Interviewer: Which surface of the target does the binder cover?

Designer: The target is a BspC domain-containing protein from Chitinolyticbacter. The antibody Fv covers a loop, the helix that follows it and a neighbouring patch, a surface mixing hydrophobic and charged side chains. Every structure here is modelled, and every binding outcome is a prediction, not a measurement.

Interviewer: Numbering runs sequentially along each chain. The target is: MNRLLLPLLLAAPLLASAAEAPQAVSADVIRCYERLLERVPKRTPYSSILASESQLAAGQVERQRSAFSSRISQPVDARVIIRGTGWRERTEVPLWLKCGLNNGQIVTWEVEKRVSQNPS

The starting design is: VH: QVQLQESGPGLVAPSQSLSITCTVSGFSLKNTIMNWVRQPPGKGLEWLGMILANGLAFYNSALKSRLSISKDNSKSQVFLKMNSLHTDDTARYYCARSIDGSLSYWGQGTTLTVSS VL: DIVLTQSPASLSASVGETVTITCRASGNIRNYLAWYQQKQGKSPQLLVYSGSSLKDGVPSRFSGSGSGTQYSLKINSLQPEDFGSYYCQHSYYAPITFGGGTKLEIK

Predicted structure:
Amino acid sequence: MNRLLLPLLLAAPLLASAAEAPQAVSADVIRCYERLLERVPKRTPYSSILASESQLAAGQVERQRSAFSSRISQPVDARVIIRGTGWRERTEVPLWLKCGLNNGQIVTWEVEKRVSQNPS
Amino acid sequence: QVQLQESGPGLVAPSQSLSITCTVSGFSLKNTIMNWVRQPPGKGLEWLGMILANGLAFYNSALKSRLSISKDNSKSQVFLKMNSLHTDDTARYYCARSIDGSLSYWGQGTTLTVSS
Amino acid sequence: DIVLTQSPASLSASVGETVTITCRASGNIRNYLAWYQQKQGKSPQLLVYSGSSLKDGVPSRFSGSGSGTQYSLKINSLQPEDFGSYYCQHSYYAPITFGGGTKLEIK
């Protein structure tokens, strides 16, 4: 992660980004994120979660029937996966923000520490 | 009961800035997605933008450079700002609460006239 | 951005007729489509969400149908209170957009 590059990009990309198309964000990603914003502080040790606009735009919707995760065997017909962070005990923790859908409805969800490139 | 009420300046000169406030009641603003929509006289609906529960905002692609949406959860208020006003910005401005992407609750709207 | 094209732009009909308004999306919106009614001088009101689900309190003479890129709003047995403007709206991606509207007038 190259945190030092973000400040340098503000000067140059402002001129270049005037030609770029706006990022689109899937409705299923937005709905998952909104559900987790509400649920995570109530049901987990994380006091808050965060995903940037670019992390939401990069959110994945996997449309195939499967068990939701290695920890939750609930069958789902789609899985939403978002890279984000959570706040716990004054520490920012990288998280997978995950929702399982059946027929367009969220039926399960999970937050998971990001310790690998892929969620379980 | 859910209520939304817009308030704004009514009349503004060209090149000035618009600030409109939506005051809500009957639901928690911190857990909802709020939208701004406008309608020029005799014309259709134009979505301006929305603000997510955590304050992240999305905007109409054509107007993005002139728009800012923010909110204050403690005051139950959502704010629309628009810079560099033109006479074409004359319209009725609505706030609306969305549920699953559909605009389920609307305010009565407030009229903005941009004229010298 | 996804563009919604409504047709017709205006429509004249008599009480008791059946009318159909269409909304075509420039890309697949997977039933993330809503229909709104706006009576003269009033705020828009949600009629149909998710392509075909009626909002509570909406008369059963209204129906939404379609999938993919093609959607329709049908009004059976048109009543005097149904005159006004109708808009479709997608929410498949942010930013969202409205269709251009259909004005329904009494013949």

Light-chain Y92 makes a backbone hydrogen bond with target A27. How would binding shift with Y92V?

Designer: It would probably strengthen, so the mutation is kept. The bond remains, heavy-chain L52 now meets target Y33, and salt bridges join heavy-chain K64 to target E53 and light-chain R30 to target D28. Valine may let the whole interface settle differently.

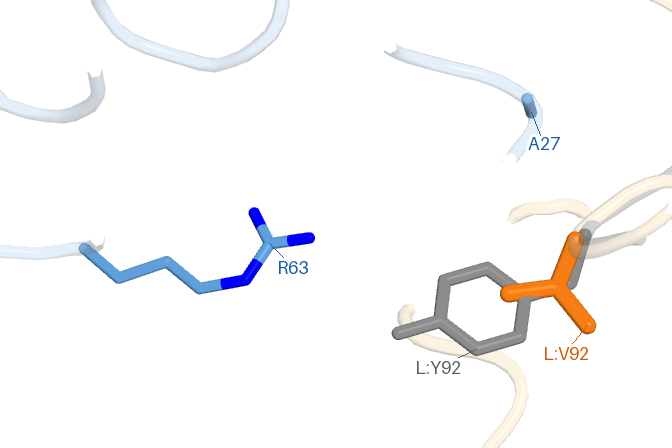
Light-chain Y92V, old side chain gray and new orange, with target A27 and R63 in blue. Here and below, any dashes link polar atoms that lie close in one sampled model; the text counts only contacts that most of the models share.

Interviewer: Light-chain R30 touches target D28 and R63, while light-chain Y32 rests on target A27 and hydrogen-bonds to D28 and R31. Which binds more strongly, R30S/Y32R or the best design so far?

Designer: The best design so far, by a wide predicted margin. Serine makes no lasting contact. The new arginine pairs with target D28 but sits near R31, which probably repels it.

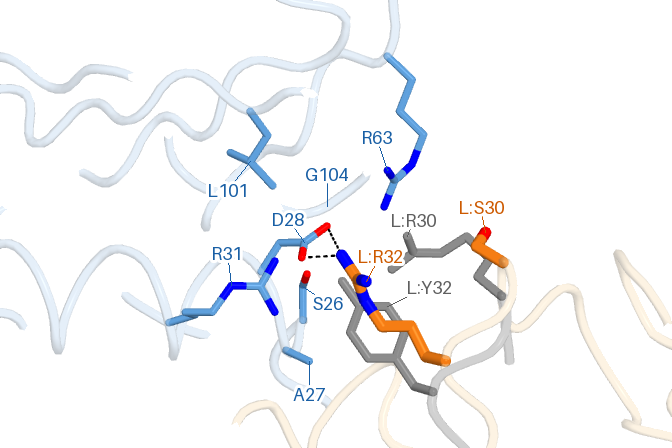
Light-chain R30S/Y32R with target A27, D28, R31 and R63.

Interviewer: Heavy-chain M50 grazes target I30. Is M50V good or bad for binding?

Designer: Very bad, in the prediction. Valine falls short of the target, and heavy-chain L52 leaves target Y33. Methionine may support the neighbouring loop.

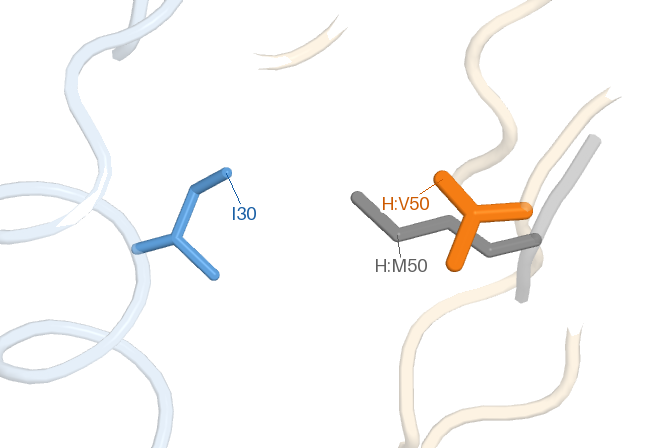
Heavy-chain M50V with target I30.

Interviewer: Light-chain Y32 touches target A27, D28 and R31, and light-chain V92 bonds to target A27. What's the likely effect of Y32H/V92L?

Designer: Likely a large loss. The variant cannot be placed reliably on the target, so contacts offer no explanation.

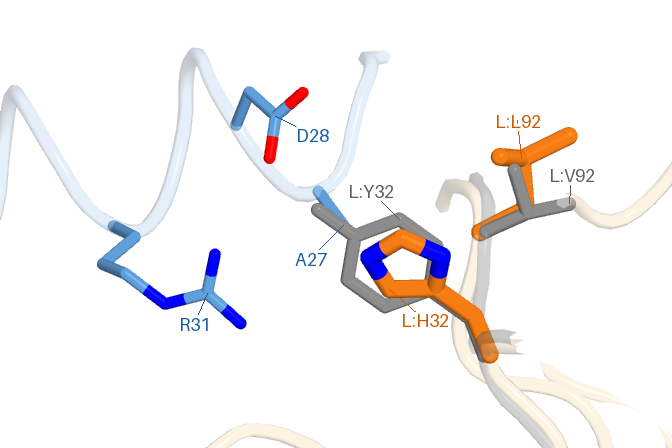
Light-chain Y32H/V92L laid onto the earlier pose, with target A27, D28 and R31.

Interviewer: Heavy-chain L52 lies against target Y33, and light-chain P95 brushes target Q23 and A24. Does L52P/P95L raise, lower or preserve binding?

Designer: It lowers predicted binding sharply, and no dependable binding arrangement emerges. Adding or removing proline could reshape either loop.

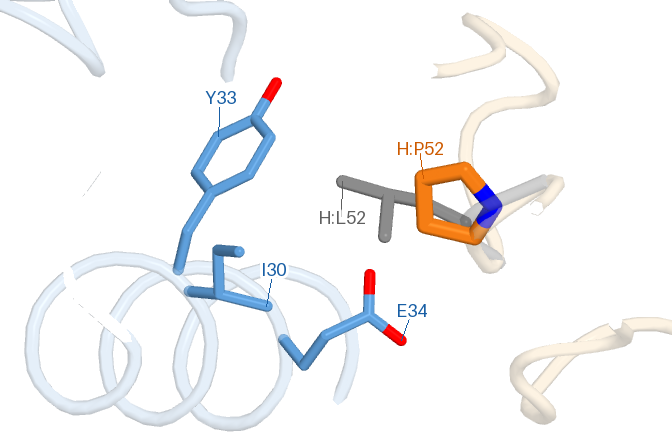
Heavy-chain L52P laid onto the earlier pose, with target I30, Y33 and E34.

Interviewer: Heavy-chain G101 has no stable contact, and light-chain Y32 touches target A27, D28 and R31. Is G101L/Y32E harmful or helpful?

Designer: Helpful, the prediction says, and both carry forward. Leucine rests against target A27 and R31, and glutamate forms a salt bridge with R31. Together these seem to outweigh placing an acid near target D28, which loses its bridge to light-chain R30.

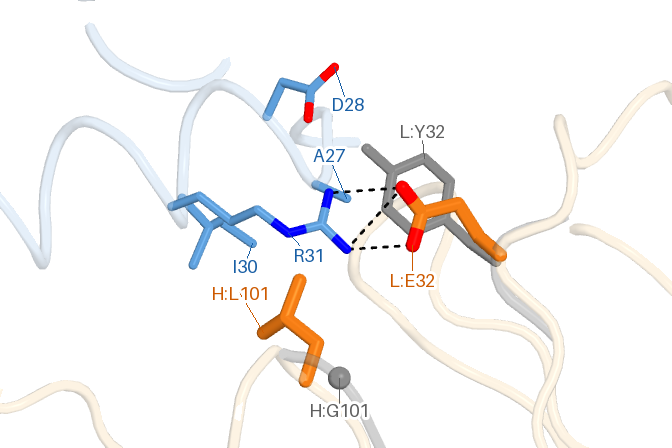
Heavy-chain G101L and light-chain Y32E with target A27, D28, I30 and R31.

Interviewer: Heavy-chain L101 now covers target A27 and R31, light-chain V92 bonds to target A27, and light-chain Y93 lies along target A24, V25 and S26. How would binding shift with L101G/V92F/Y93N?

Designer: It would likely weaken greatly. The backbone bond survives, but the leucine contacts vanish, asparagine reaches only target A24, and heavy-chain L52 loses contact with target E34. The combined loss of packing may be responsible.

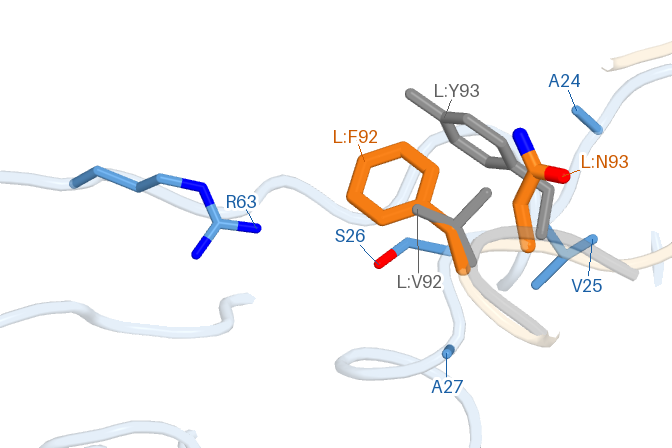
Light-chain V92F/Y93N with target A24, V25, S26 and A27.

Interviewer: Heavy-chain D100 forms a salt bridge with target R31, and light-chain R30 leans on target R63. How does D100E/R30P rank against the best design so far?

Designer: Far below it in predicted binding. The bridge persists, but proline makes no steady contact, and heavy-chain L101 shifts from target R31 to I30. Either the longer acid or the missing arginine could matter.

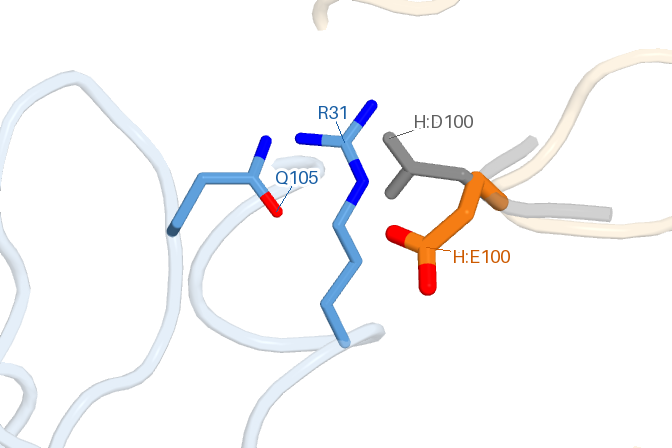
Heavy-chain D100E with target R31 and Q105.

Interviewer: Heavy-chain I33 sits against target E34. Good or bad: I33S?

Designer: Predicted to be very bad. Serine hydrogen-bonds to target E34, but heavy-chain D100 trades its salt bridge with target R31 for a backbone hydrogen bond, and heavy-chain L101 leaves that arginine. Isoleucine's shape may hold these neighbours in place.

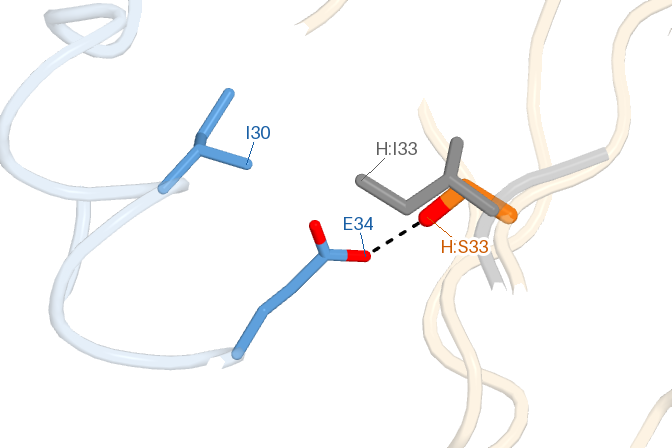
Heavy-chain I33S with target I30 and E34.

Interviewer: Heavy-chain L56 touches target E53, and light-chain R30 touches target R63. What's the likely effect of L56D/R30W?

Designer: Likely a large loss. Aspartate only skims target Y33 and A51, tryptophan finds no stable partner, and heavy-chain L101 leaves target R31. An acid near target E53 may also be repelled.

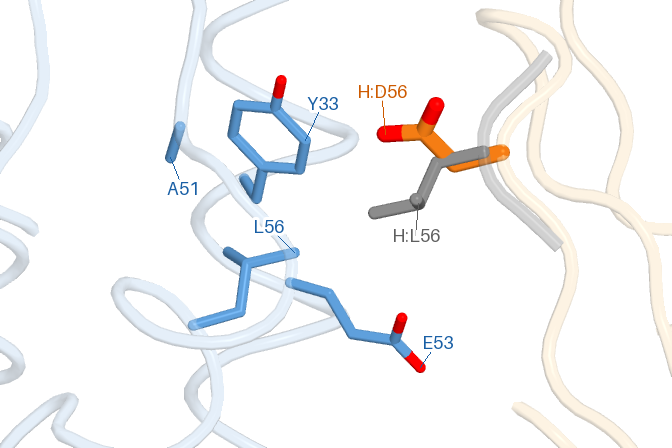
Heavy-chain L56D with target Y33, A51, E53 and L56.

Interviewer: Heavy-chain N31 and A57 graze target E38 and E53 respectively, and heavy-chain F58 presses on target V25 and E53. Does N31L/A57P/F58Y raise, lower or preserve binding?

Designer: It lowers modelled binding greatly. Leucine settles against target E38, but target E53 loses heavy-chain positions 57 and 58 and its bridge to heavy-chain K64, plausibly the greater cost.

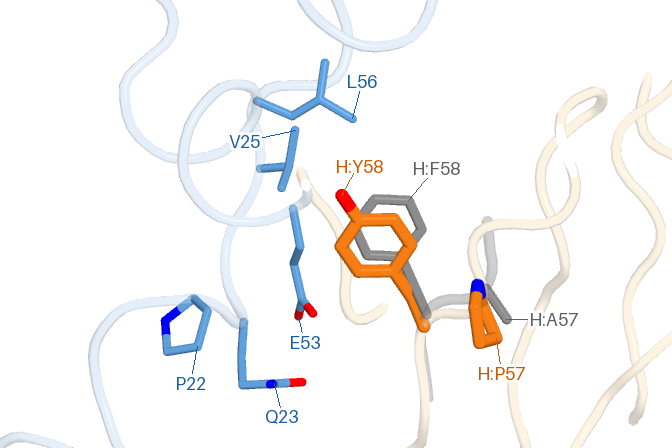
Heavy-chain A57P/F58Y with target Q23, V25 and E53.

Interviewer: Is heavy-chain F58Y alone, at that contact with target V25 and E53, harmful or helpful?

Designer: Harmful in the prediction, though less so. Tyrosine keeps target V25 but loses E53, and heavy-chain L52 leaves target Y33. The added hydroxyl seems to fit poorly.

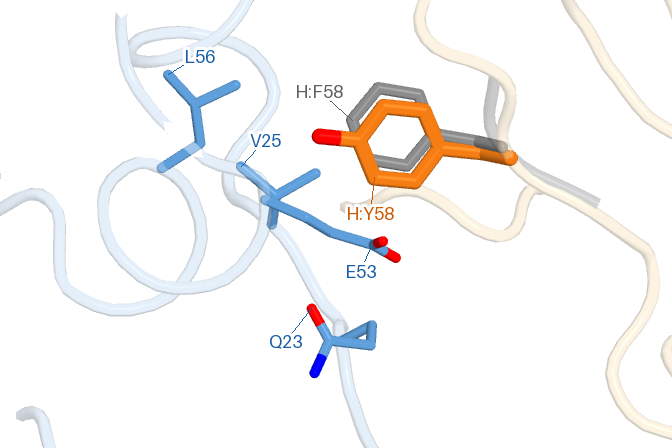
Heavy-chain F58Y with target Q23, V25, E53 and L56.

Interviewer: Take heavy-chain F58 again, with light-chain R30, beside target R63, and light-chain A94, backbone-bonded to target V25. How would binding shift with F58M/R30T/A94G?

Designer: It would likely weaken a lot. Methionine and glycine keep the old contacts, but threonine loses target R63, and heavy-chain L52 loses target E34. Added flexibility may contribute, though this trial isolates no cause.

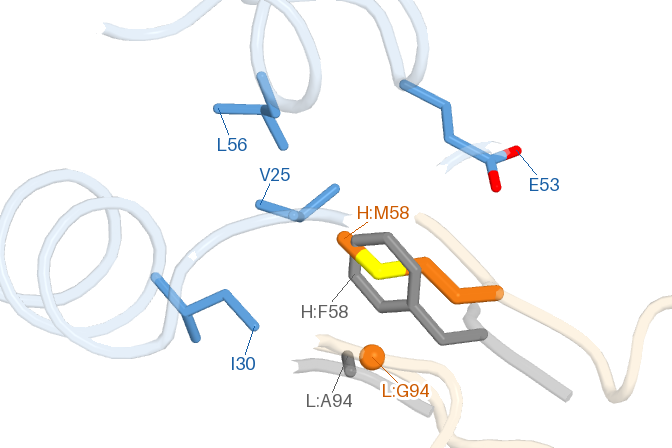
Heavy-chain F58M and light-chain A94G with target V25, I30 and E53.

Interviewer: Heavy-chain I33 rests on target E34. Which binds more strongly, I33F or the best design so far?

Designer: The best design so far is predicted to be much stronger. The ring reaches target I30 as well as E34, and light-chain R30 regains target D28. However, heavy-chain L52 loses target Y33 and E34, and heavy-chain A53 loses its backbone bond to that glutamate, suggesting crowding.

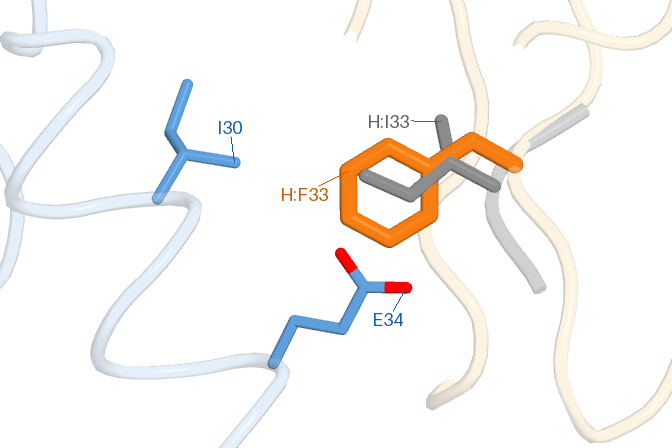
Heavy-chain I33F with target I30 and E34.

Interviewer: Heavy-chain A53 bonds to target E34, heavy-chain N54 bonds to target Y33 and touches L37, and light-chain Y93 spans target A24 to S26. Good or bad: A53S/N54D/Y93E?

Designer: Good, by prediction, and all are kept. Serine adds a hydrogen bond to target E34, and aspartate keeps the old contacts while packing against target Y33. Glutamate touches only target A24, and heavy-chain L52 loses target E34. A better grip on the helix may compensate, but no single mutation can be credited.

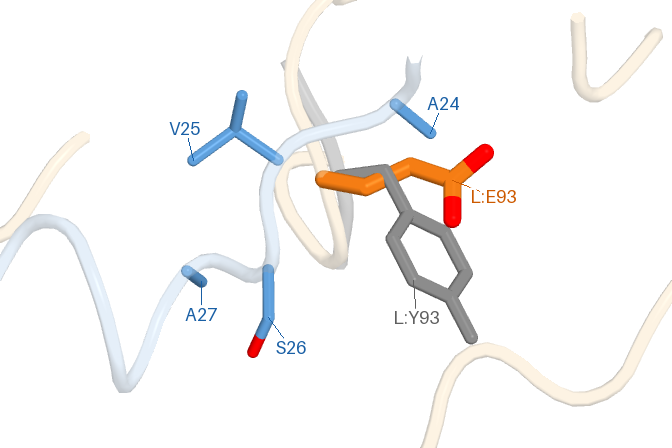
Light-chain Y93E with target A24, V25, S26 and A27.

Interviewer: Heavy-chain D54 holds target Y33 and L37, and light-chain R30 touches target R63. What's the likely effect of D54I/R30D?

Designer: Likely a loss. Isoleucine keeps target L37 but cannot hydrogen-bond to Y33, and the new aspartate fails to engage target R63 despite their opposite charges. Either loss could explain it.

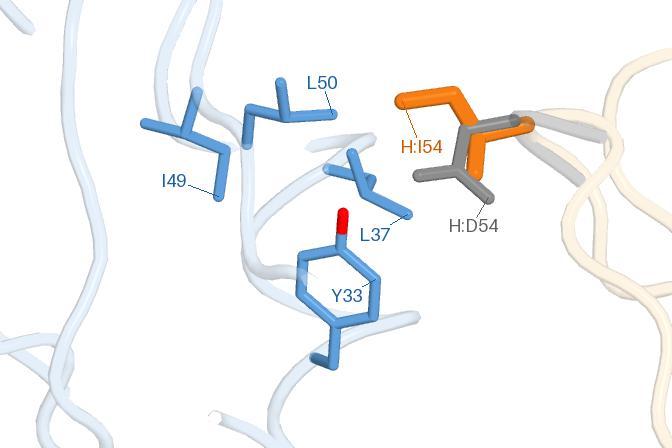
Heavy-chain D54I with target Y33, L37, I49 and L50.

Interviewer: Heavy-chain A57 brushes target E53. Does A57P raise, lower or preserve binding?

Designer: It preserves predicted binding and is not adopted. Proline makes the same glancing contact, so this side chain probably contributes little.

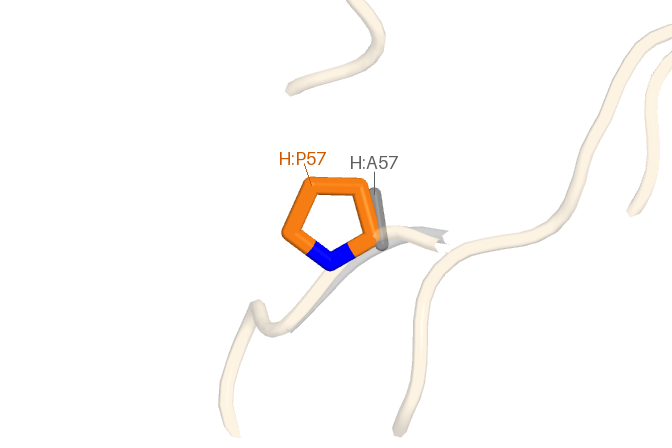
Heavy-chain A57P, with no target residue close enough to draw.

Interviewer: Which design is best overall?

Designer: The one with heavy-chain A53S/N54D/G101L and light-chain Y32E/Y92V/Y93E. It is predicted to bind far better than the start, with a confidently modelled interface. Its sequence is: VH: QVQLQESGPGLVAPSQSLSITCTVSGFSLKNTIMNWVRQPPGKGLEWLGMILSDGLAFYNSALKSRLSISKDNSKSQVFLKMNSLHTDDTARYYCARSIDLSLSYWGQGTTLTVSS VL: DIVLTQSPASLSASVGETVTITCRASGNIRNELAWYQQKQGKSPQLLVYSGSSLKDGVPSRFSGSGSGTQYSLKINSLQPEDFGSYYCQHSVEAPITFGGGTKLEIK

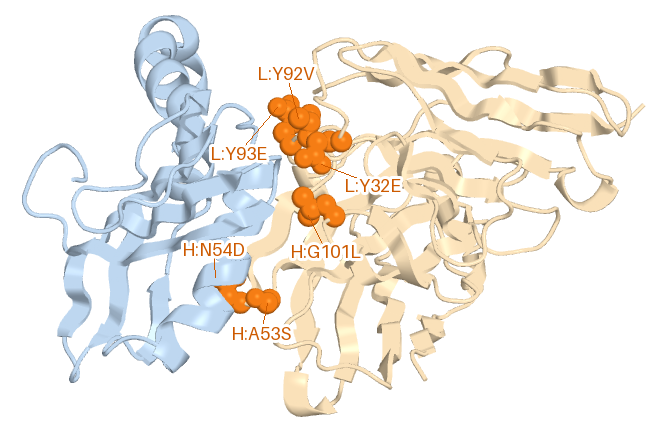
The final complex, target pale blue and binder pale orange, with changed side chains as orange spheres.

Interviewer: What does this target want from a binder?

Designer: The predictions favor surrounding target R31 with acids at heavy-chain 100 and light-chain 32, plus leucine at heavy-chain 101. Target Y33, E34 and L37 suit hydrophobic heavy-chain I33 and L52 alongside small hydrogen-bonding residues at heavy-chain 53 and 54. Light-chain 92 and 94 bond to the backbone of target A27 and V25, with valine preferred to tyrosine at 92. Target E53 suits packing from heavy-chain L56 and F58 and a positive charge from heavy-chain K64.

They disfavor shrinking or enlarging heavy-chain I33, shortening heavy-chain M50 and adding a hydroxyl to heavy-chain F58. Every trial replacing light-chain R30 also fares worse, though always with other mutations present. A new contact seems to offer little when it dislodges the neighbouring ones.